Q: What surface of the target does this binder cover?

A: A short helical stretch, the loops on either side and the neighbouring strands of a phage head-tail adaptor from Paracoccaceae. The binder is a nanobody. Every structure and binding effect here is computed, not measured.

Q: The target sequence is: MIKADFYKPTITKGDYQEDILSWAHQFSSGVKTKTVTFKDILAAQQSVSDVSLLVYCRKNPNTMAIESNWQVELAGDRYEVNGIDANPSNRAEIILYCERVTP

The starting nanobody is: QVQLQESGGGLVQAGGSLRLSCAASGSSFHLYAFGWYRQAPGKQRELVAVIGSKRTSYADSVKGRFTISRDNAKNTVYLQMDSLRPEDTAVYYCNALFRYSEDGEYWGQGTQVTVSS

Predicted complex (target, then binder):
């Protein structure tokens, strides 16, 4: 288990009515992670993708609120949530399909 | 599961252009990386171009002439081929890789591109 911090994208108006994207911290949770790697024959497609990370969270009211385009920070890196496998029957966990955010 | 159908191949004179399309059926298109590969008679299948969520990469032989793109709203990947040469003649295959599983690779059946001199 490692500590993960979850951030929701938030749009506010600047002084000139422009949209300003910011990241609002929602909660922290312990998570398990798995890095996905590919066979050599597929390495070219890996070269155009950032690190693909599976994030396993316990189901609770906080983690069930996670949506695509939220970000999660863990182990010094920031990841975007690209997809969610929320198995509603008999699973105590949800799986987040994440990709590392590049600077 | 995703199924891939290529289209847009055909006969074109050297110096001409074609645009290939790869229609993907199934869910979660945005979670896949895509590639175009080609195979000429008597040759091994070779990489042409790949596209992830943000980045692309090209084989040296097509850089500056070919452009890969994707439209997540239409679940379609494109290969714009400009300044075509006879050596570009091949069957072009679309490939999809689900980025979150080692077993998530899928191939189309291919579309023929023939470039005459």
């Amino acid at each position: 288990m490692i500590k993960a911090d979850f951030y929701k994208p938030t749009i506010t108006k600047g002084d000139y009515q422009e949209d300003i994207l910011s990241w609002a911290h929602q909660f922290s949770s312990g998570v398990k992670t798995k890095t996905v790697t590919f066979k050599d024959i597929l390495a070219a497609q890996q070269s155009v993708s950032d690190v693909s990370l599976l994030v396993y969270c316990r189901k609770n009211p906080n983690t069930m609120a996670i949506e695509s385009n939220w970000q999660v920070e863990l182990a010094g890196d920031r990841y975007e949530v690209n997809g969610i496998d929320a198995n509603p029957s008999n699973r105590a966990e949800i799986i987040l399909y994440c990709e590392r955010v590049t600077p | 599961q995703v199924q891939l159908q290529e289209s847009g191949g055909g006969l074109v004179q050297a110096g001409g252009s074609l645009r290939l399309s790869c229609a993907a059926s199934g869910s979660s298109f945005h979670l896949y990386a895509f590639g175009w590969y080609r195979q000429a008679p008597g040759k091994q299948r070779e990489l042409v171009a790949v596209i992830g969520s943000k980045r692309t990469s090209y084989a040296d032989s097509v850089k500056g002439r070919f452009t890969i793109s994707r439209d997540n709203a239409k679940n379609t990947v494109y290969l714009q081929m400009d300044s075509l040469r006879p050596e570009d003649t091949a069957v072009y295959y679309c490939n999809a890789l689900f980025r979150y599983s080692e077993d998530g690779e899928y191939w189309g059946q291919g579309t023929q591109v023939t470039v005459s001199s």

How do they meet?

A: Numbering runs sequentially along each chain, not by an antibody scheme. The binder's CDR1 reaches target N82 and Y97, CDR2 lies along the helix, and CDR3 spans the loop around target F38 and the strands beside it. This design is the first baseline, and any mutant predicted to bind better replaces it.

Q: Does the K54H, F98V mutant hold on to the target more tightly?

A: Seemingly not; its predicted grip loosens greatly. Binder K54 in CDR2 only grazes target T102, while F98 in CDR3 rests against target Y97. The mutant has no reliable placement on the target. Losing the aromatic pairing is a plausible cause, but the two mutations cannot be separated here.

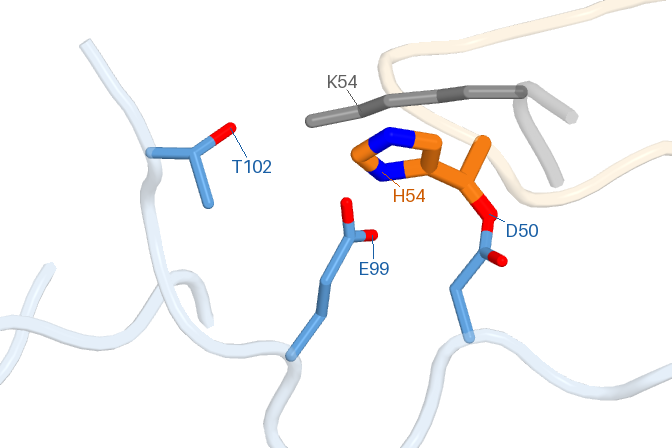
K54H near target D50, E99 and T102, with the old side chain gray, the new one orange and target residues blue. Each close-up shows one of several predicted models, with close polar atoms joined by dashes; the text follows the consensus of the predictions, so the two can differ.

Q: What's the likely effect of Y100L?

A: Likely a large loss in binding. Binder Y100 in CDR3 nestles among target S52, L54, Y97 and C98, and hydrogen-bonds to N82 and the C98 backbone. Leucine is hydrophobic but has neither ring nor hydroxyl, and the mutant finds no convincing fit.

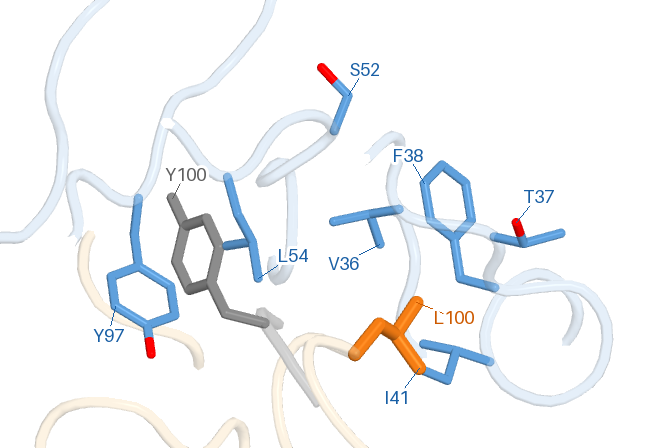
Y100L with target F38, S52, L54 and Y97.

Q: I'm deciding whether to order F98M. Does it bind better or worse than the baseline?

A: Worse; predicted binding drops sharply, and its position on the target becomes uncertain. With position 98 changed alone, the inference is clearer: flexible methionine seems a poor substitute for a flat ring against target Y97.

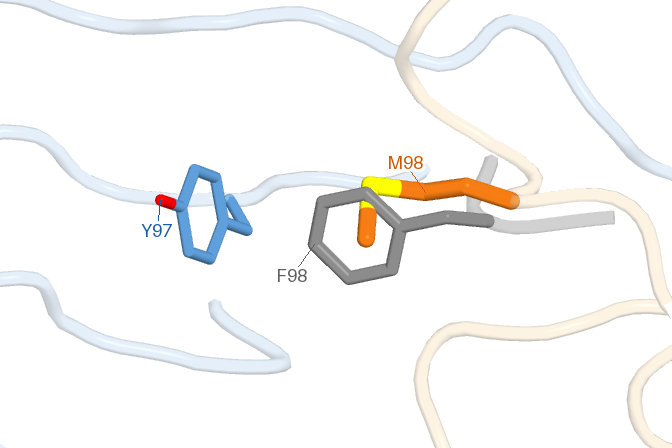
F98M beside target Y97, with the mutant laid onto the baseline pose.

Q: For binding, is L97E an upgrade or a downgrade?

A: A large predicted downgrade. Binder L97 in CDR3 sits against target F38, L42 and Q45. Glutamate would bring a charge into that mostly oily patch, probably at the cost of shedding its water. No dependable complex emerges.

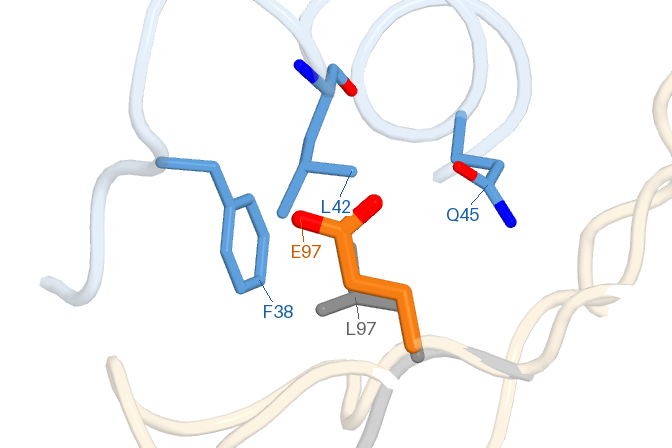
L97E with target F38, L42 and Q45, overlaid on the baseline pose.

Q: Is E105G worse at binding than the baseline?

A: Yes, far worse in the prediction, with no settled binding mode. Binder E105, late in CDR3, leans on target L42. Glycine removes that side chain and frees the backbone, so it may cost both the contact and the loop's shape.

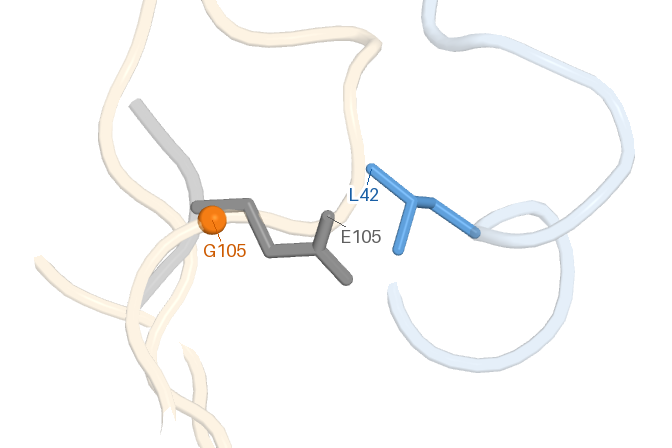
E105G beside target L42, overlaid on the baseline pose.

Q: Does V50H hold on more tightly?

A: Seemingly not; the modelled grip is much weaker. Binder V50 in CDR2 fits against A44, Q45 and V48 on the target helix. Histidine is larger and more polar, and may crowd a spot that suits a compact hydrophobe. The mutant cannot be placed with confidence.

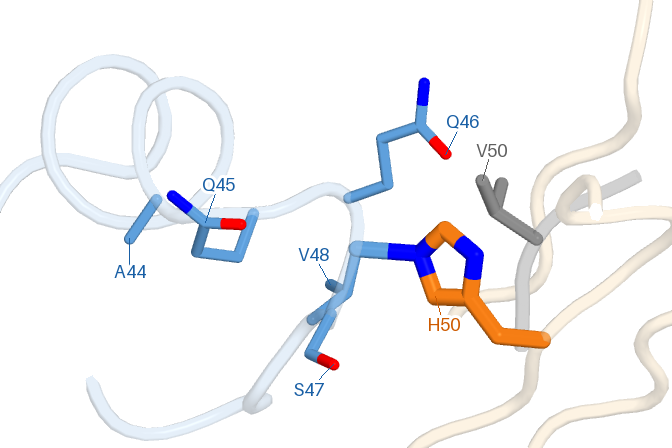
V50H with target A44, Q45 and V48.

Q: What's the likely effect of L31E with F98I?

A: Likely a large loss in binding. Binder L31 in CDR1 touches target N82 and Y97, and F98 also meets Y97. The pair puts a charge beside that tyrosine and removes its aromatic partner. Either could explain why no trustworthy arrangement remains.

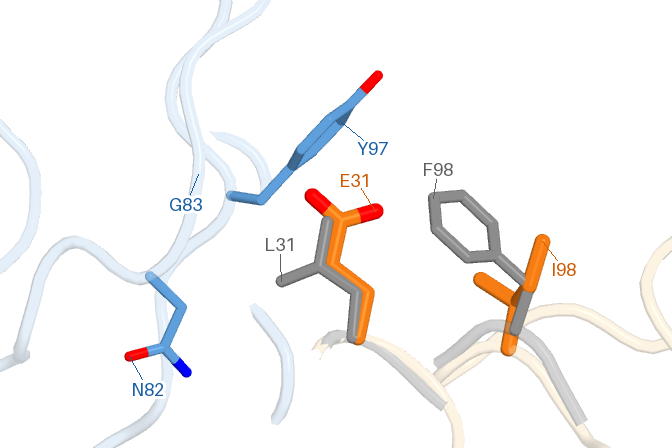
L31E and F98I with target N82, G83 and Y97, overlaid on the baseline pose.

Q: If I order S57N, should I expect better or worse binding?

A: Neither; it is predicted to be about the same. Binder S57 in CDR2 just brushes target S47 and V48. Asparagine gains a hydrogen bond to S47, but binder S53 loses its bond to target E99. The changes may cancel, and the baseline stays.

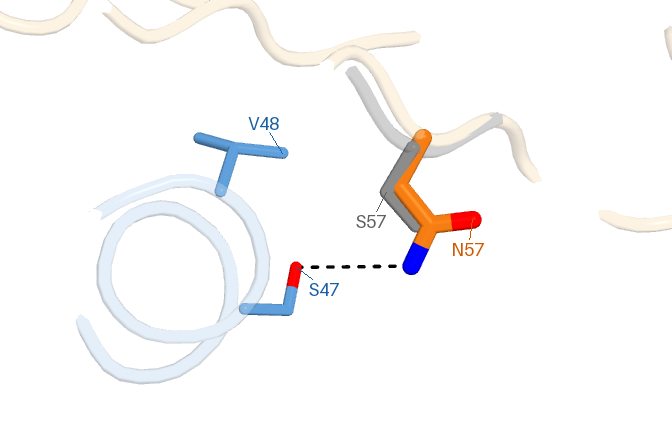
S57N beside target S47 and V48.

Q: Is Y100M an upgrade or a downgrade?

A: A steep downgrade, as computed, leaving the binding mode unresolved. Methionine is long and adaptable, but it offers neither tyrosine's broad face against the target strands nor its hydroxyl. Flexibility apparently does not compensate.

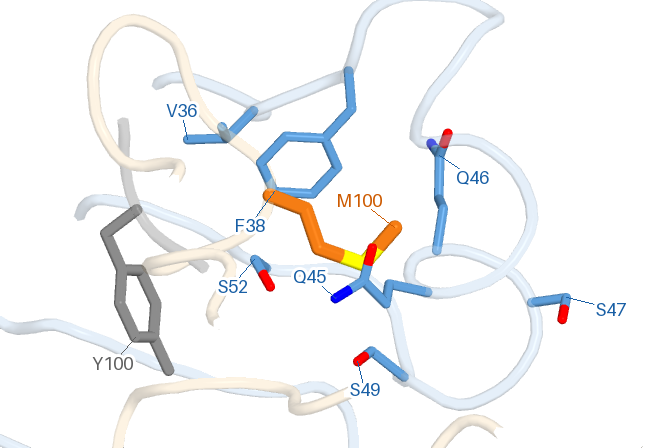
Y100M with target V36, F38, S49 and S52, overlaid on the baseline pose.

Q: Is the A33E, N95S mutant worse than the baseline?

A: Yes, it is predicted to bind far worse. Both binder residues meet target Q45: A33 in CDR1 lies against it and N95 in CDR3 hydrogen-bonds to it. Glutamate may crowd the site, and serine may fall short of the bond. With no credible complex and both changed together, the blame stays unassigned.

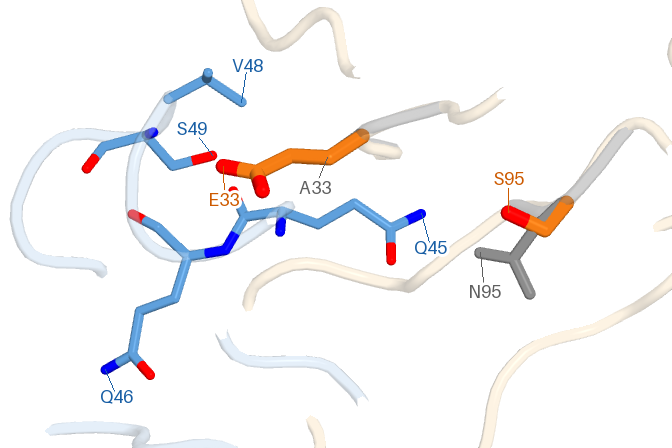
A33E and N95S with target Q45, Q46, V48 and S49, overlaid on the baseline pose.

Q: Does Y100I grip the target more tightly?

A: Seemingly not; its predicted hold is much looser and its placement unreliable. Branched isoleucine fares like leucine and methionine, suggesting that the site by target L54 and C98 needs more than hydrophobicity. Whether the ring or the hydroxyl matters more remains open.

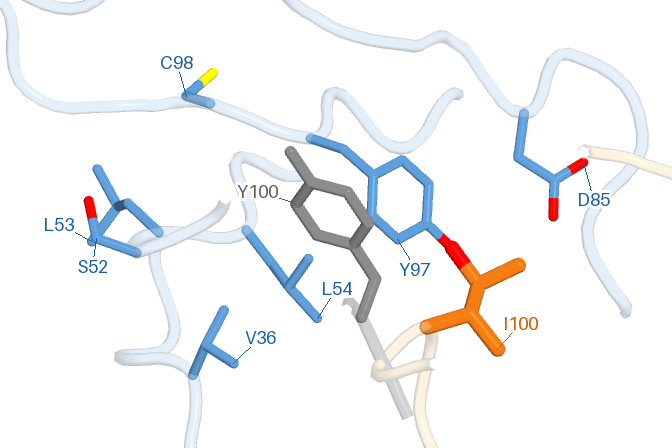
Y100I with target S52, L54, Y97 and C98.

Q: What's the likely effect of L31F?

A: Likely a large loss in binding, with no clear docking position. Phenylalanine keeps the binder's position 31 nonpolar, but its rigid ring may not fit where leucine tucks against target N82 and Y97. Shape seems to count as well as chemistry.

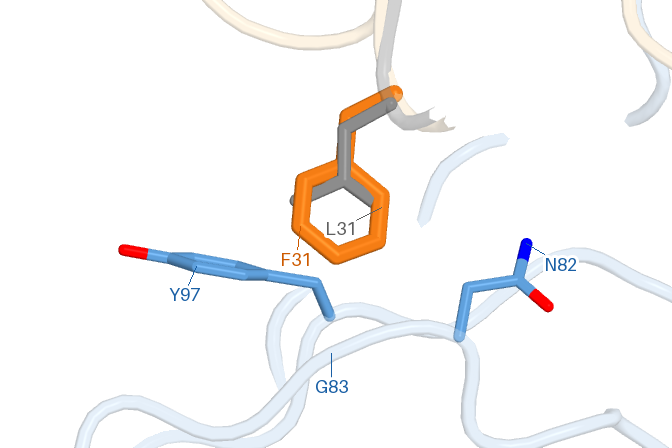
L31F with target N82, G83 and Y97, overlaid on the baseline pose.

Q: Suppose I order E102L. Better or worse than the baseline?

A: Worse; expected binding falls a long way, and the complex is no longer well defined. Binder E102 in CDR3 only skims target T37, so its contacts don't explain a loss this large.

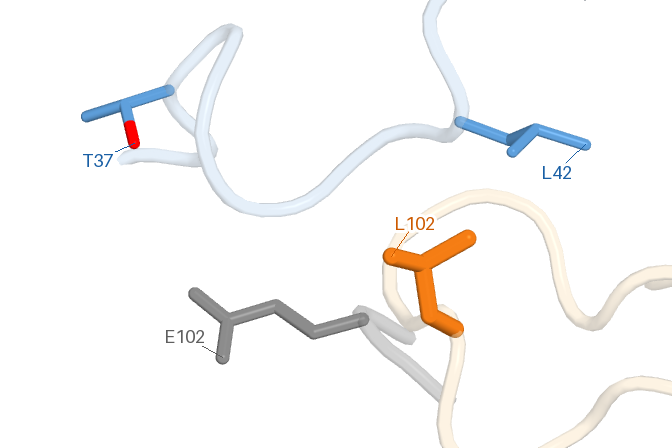
E102L near target T37 and L42.

Q: Is S101M an upgrade or a downgrade for binding?

A: A predicted downgrade, though milder than the other losses so far. Binder S101 in CDR3 lightly touches target V36 and F38, whereas methionine grazes only V36. The longer side chain finds no new packing, but these faint contacts say little about the cause.

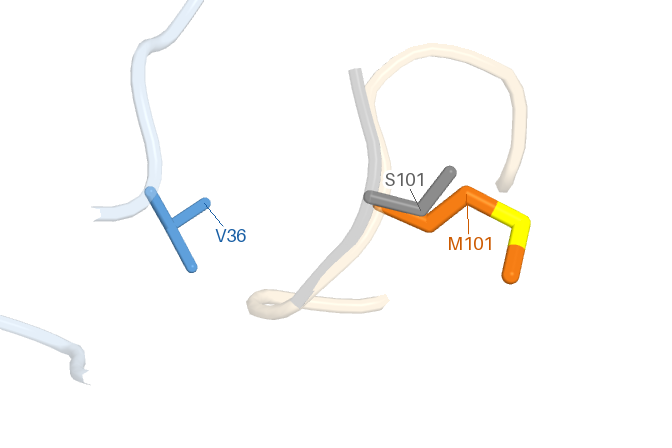
S101M beside target V36.

Q: Is the G35T, T56S mutant worse than the baseline?

A: No, it is predicted to bind better, and it becomes the baseline. Binder position 35 in CDR1 only brushes target Q45 before and after, as position 56 in CDR2 does V48. The changes appear elsewhere: binder L47 now meets target L42, and binder S57 reaches target A44 while V50 loses touch with it. The binder may settle differently on the helix, but neither mutation can be credited alone.

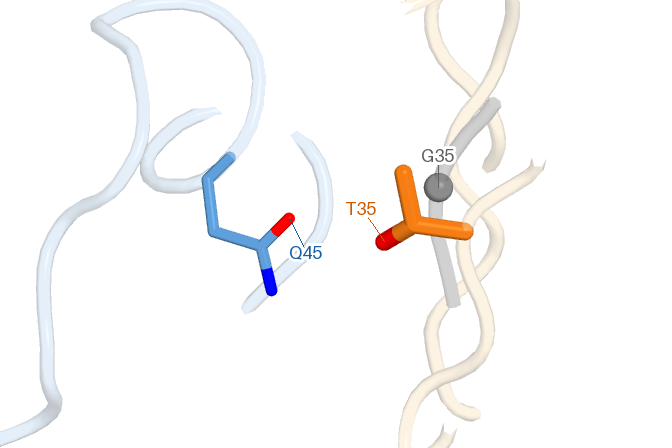
G35T beside target Q45.

Q: Does adding S57F make it hold on more tightly?

A: Seemingly yes; predicted binding improves, and this mutant is the new baseline. Phenylalanine keeps serine's contact with target A44 while offering a broader nonpolar face. Binder V50 regains A44, S53 gains a hydrogen bond to target S49, and L97 meets target I41. The ring plausibly helps seat CDR2 along the helix.

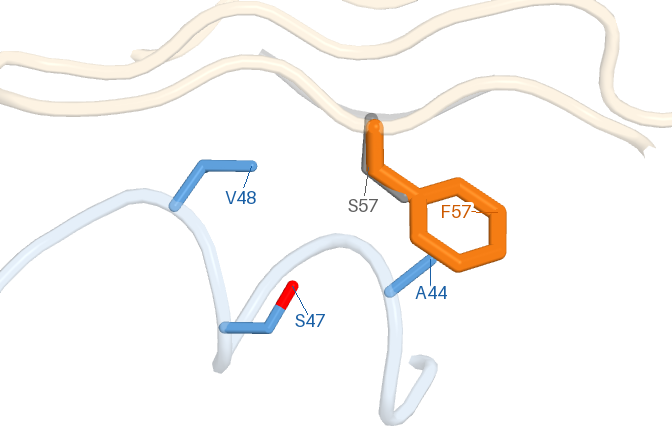
S57F with target A44, S47 and V48.

Q: What's the likely effect of F57A?

A: Likely a large loss in binding. Alanine gives up target A44 and merely grazes Q45 and V48. Binder S53 loses its hydrogen bonds to target S49, and binder K54 its backbone bond with V48. A new contact between binder E102 and target K39 does not make up for it. This supports the idea that the ring steadies the surrounding loop, so F57 stays.

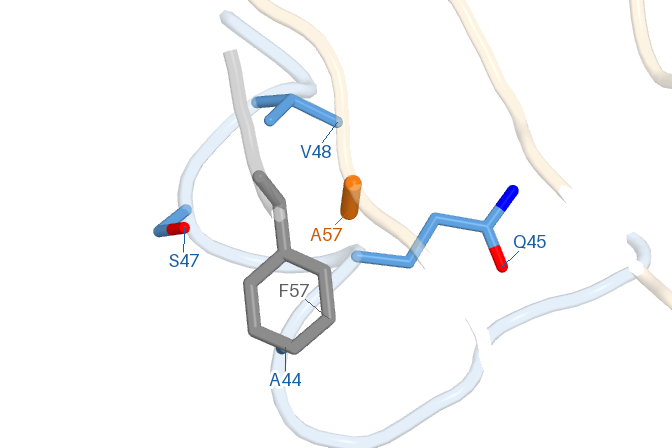
F57A with target A44, Q45, S47 and V48.

Q: Before I order R55Y, does it bind better or worse than the baseline?

A: Worse; computed binding drops heavily. Binder R55 in CDR2 forms a salt bridge with target D50, hydrogen-bonds to the backbone of S47 and S49, and lies against V48, with which it also shares a backbone bond. Tyrosine lacks arginine's charge and spread of hydrogen-bond donors, which probably explains why the mutant has no assured fit.

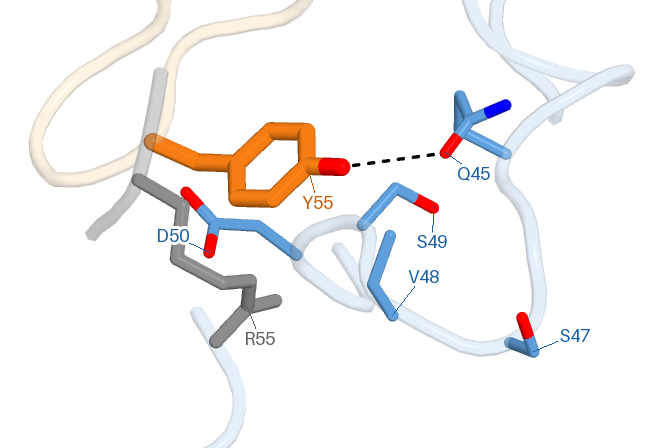
R55Y with target S47, V48, S49 and D50.

Q: Is E102P an upgrade or a downgrade?

A: A large predicted downgrade, with the binder's placement in doubt. In this baseline, binder E102 rests on target F38. Proline shortens the side chain and restricts the backbone. Since leucine also fares badly here, the loss may reflect a need for glutamate's polarity or reach, beyond any kink from proline.

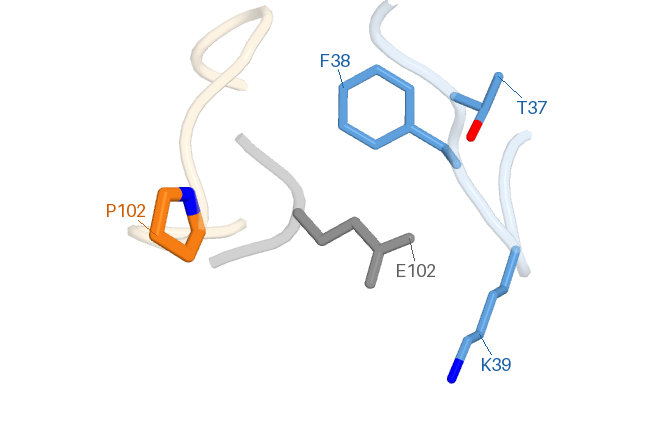
E102P with target T37, F38 and K39, overlaid on the baseline pose.

Q: Which design comes out best overall?

A: The one carrying G35T, T56S and S57F. It is predicted to bind far better than the starting nanobody, though its modelled interface is only moderately confident. In that model, binder T35 also hydrogen-bonds to target Q45.

Its sequence is: QVQLQESGGGLVQAGGSLRLSCAASGSSFHLYAFTWYRQAPGKQRELVAVIGSKRSFYADSVKGRFTISRDNAKNTVYLQMDSLRPEDTAVYYCNALFRYSEDGEYWGQGTQVTVSS

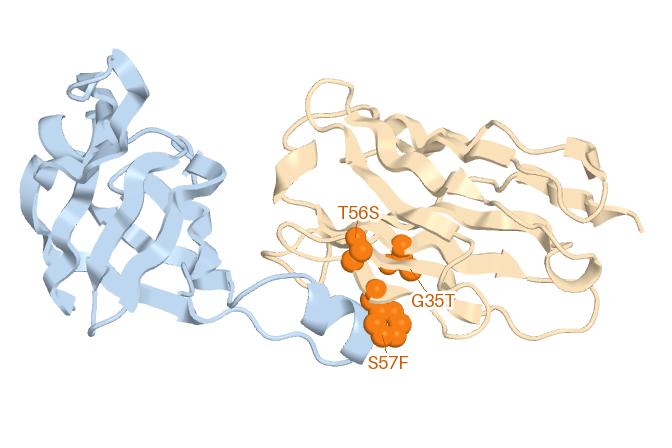
The whole final complex, with the target pale blue, the binder pale orange and the side chains that differ from the start as orange spheres.

Q: So what does this target want from a binder?

A: Along the target helix, the predictions favor nonpolar cover of the right size: compact V50 against A44, Q45 and V48, and aromatic F57 over A44. They favor binder T35 and S56 as a pair. Where the helix ends, they favor polar partners, with binder R55 reaching target D50 and the nearby backbone, and binder S53 bonding to S49 and E99. Binder R99 also pairs with target E99, though no mutant tests it or S53.

On the strands, they favor binder L31 and F98 against target Y97, and tyrosine at 100 among S52, L54, Y97 and C98. By the target loop holding F38 and I41, they favor hydrophobic L97, small S101 and glutamate at 102, with E105 kept as well.

They weigh against replacing the binder's CDR3 aromatics with nonaromatic hydrophobes, putting a charge at 97, enlarging 31 or 50, shrinking 57 to alanine, or trading away the arginine at 55. Even a residue that hardly touches the target, as E102 does at the start, may not be safe to change.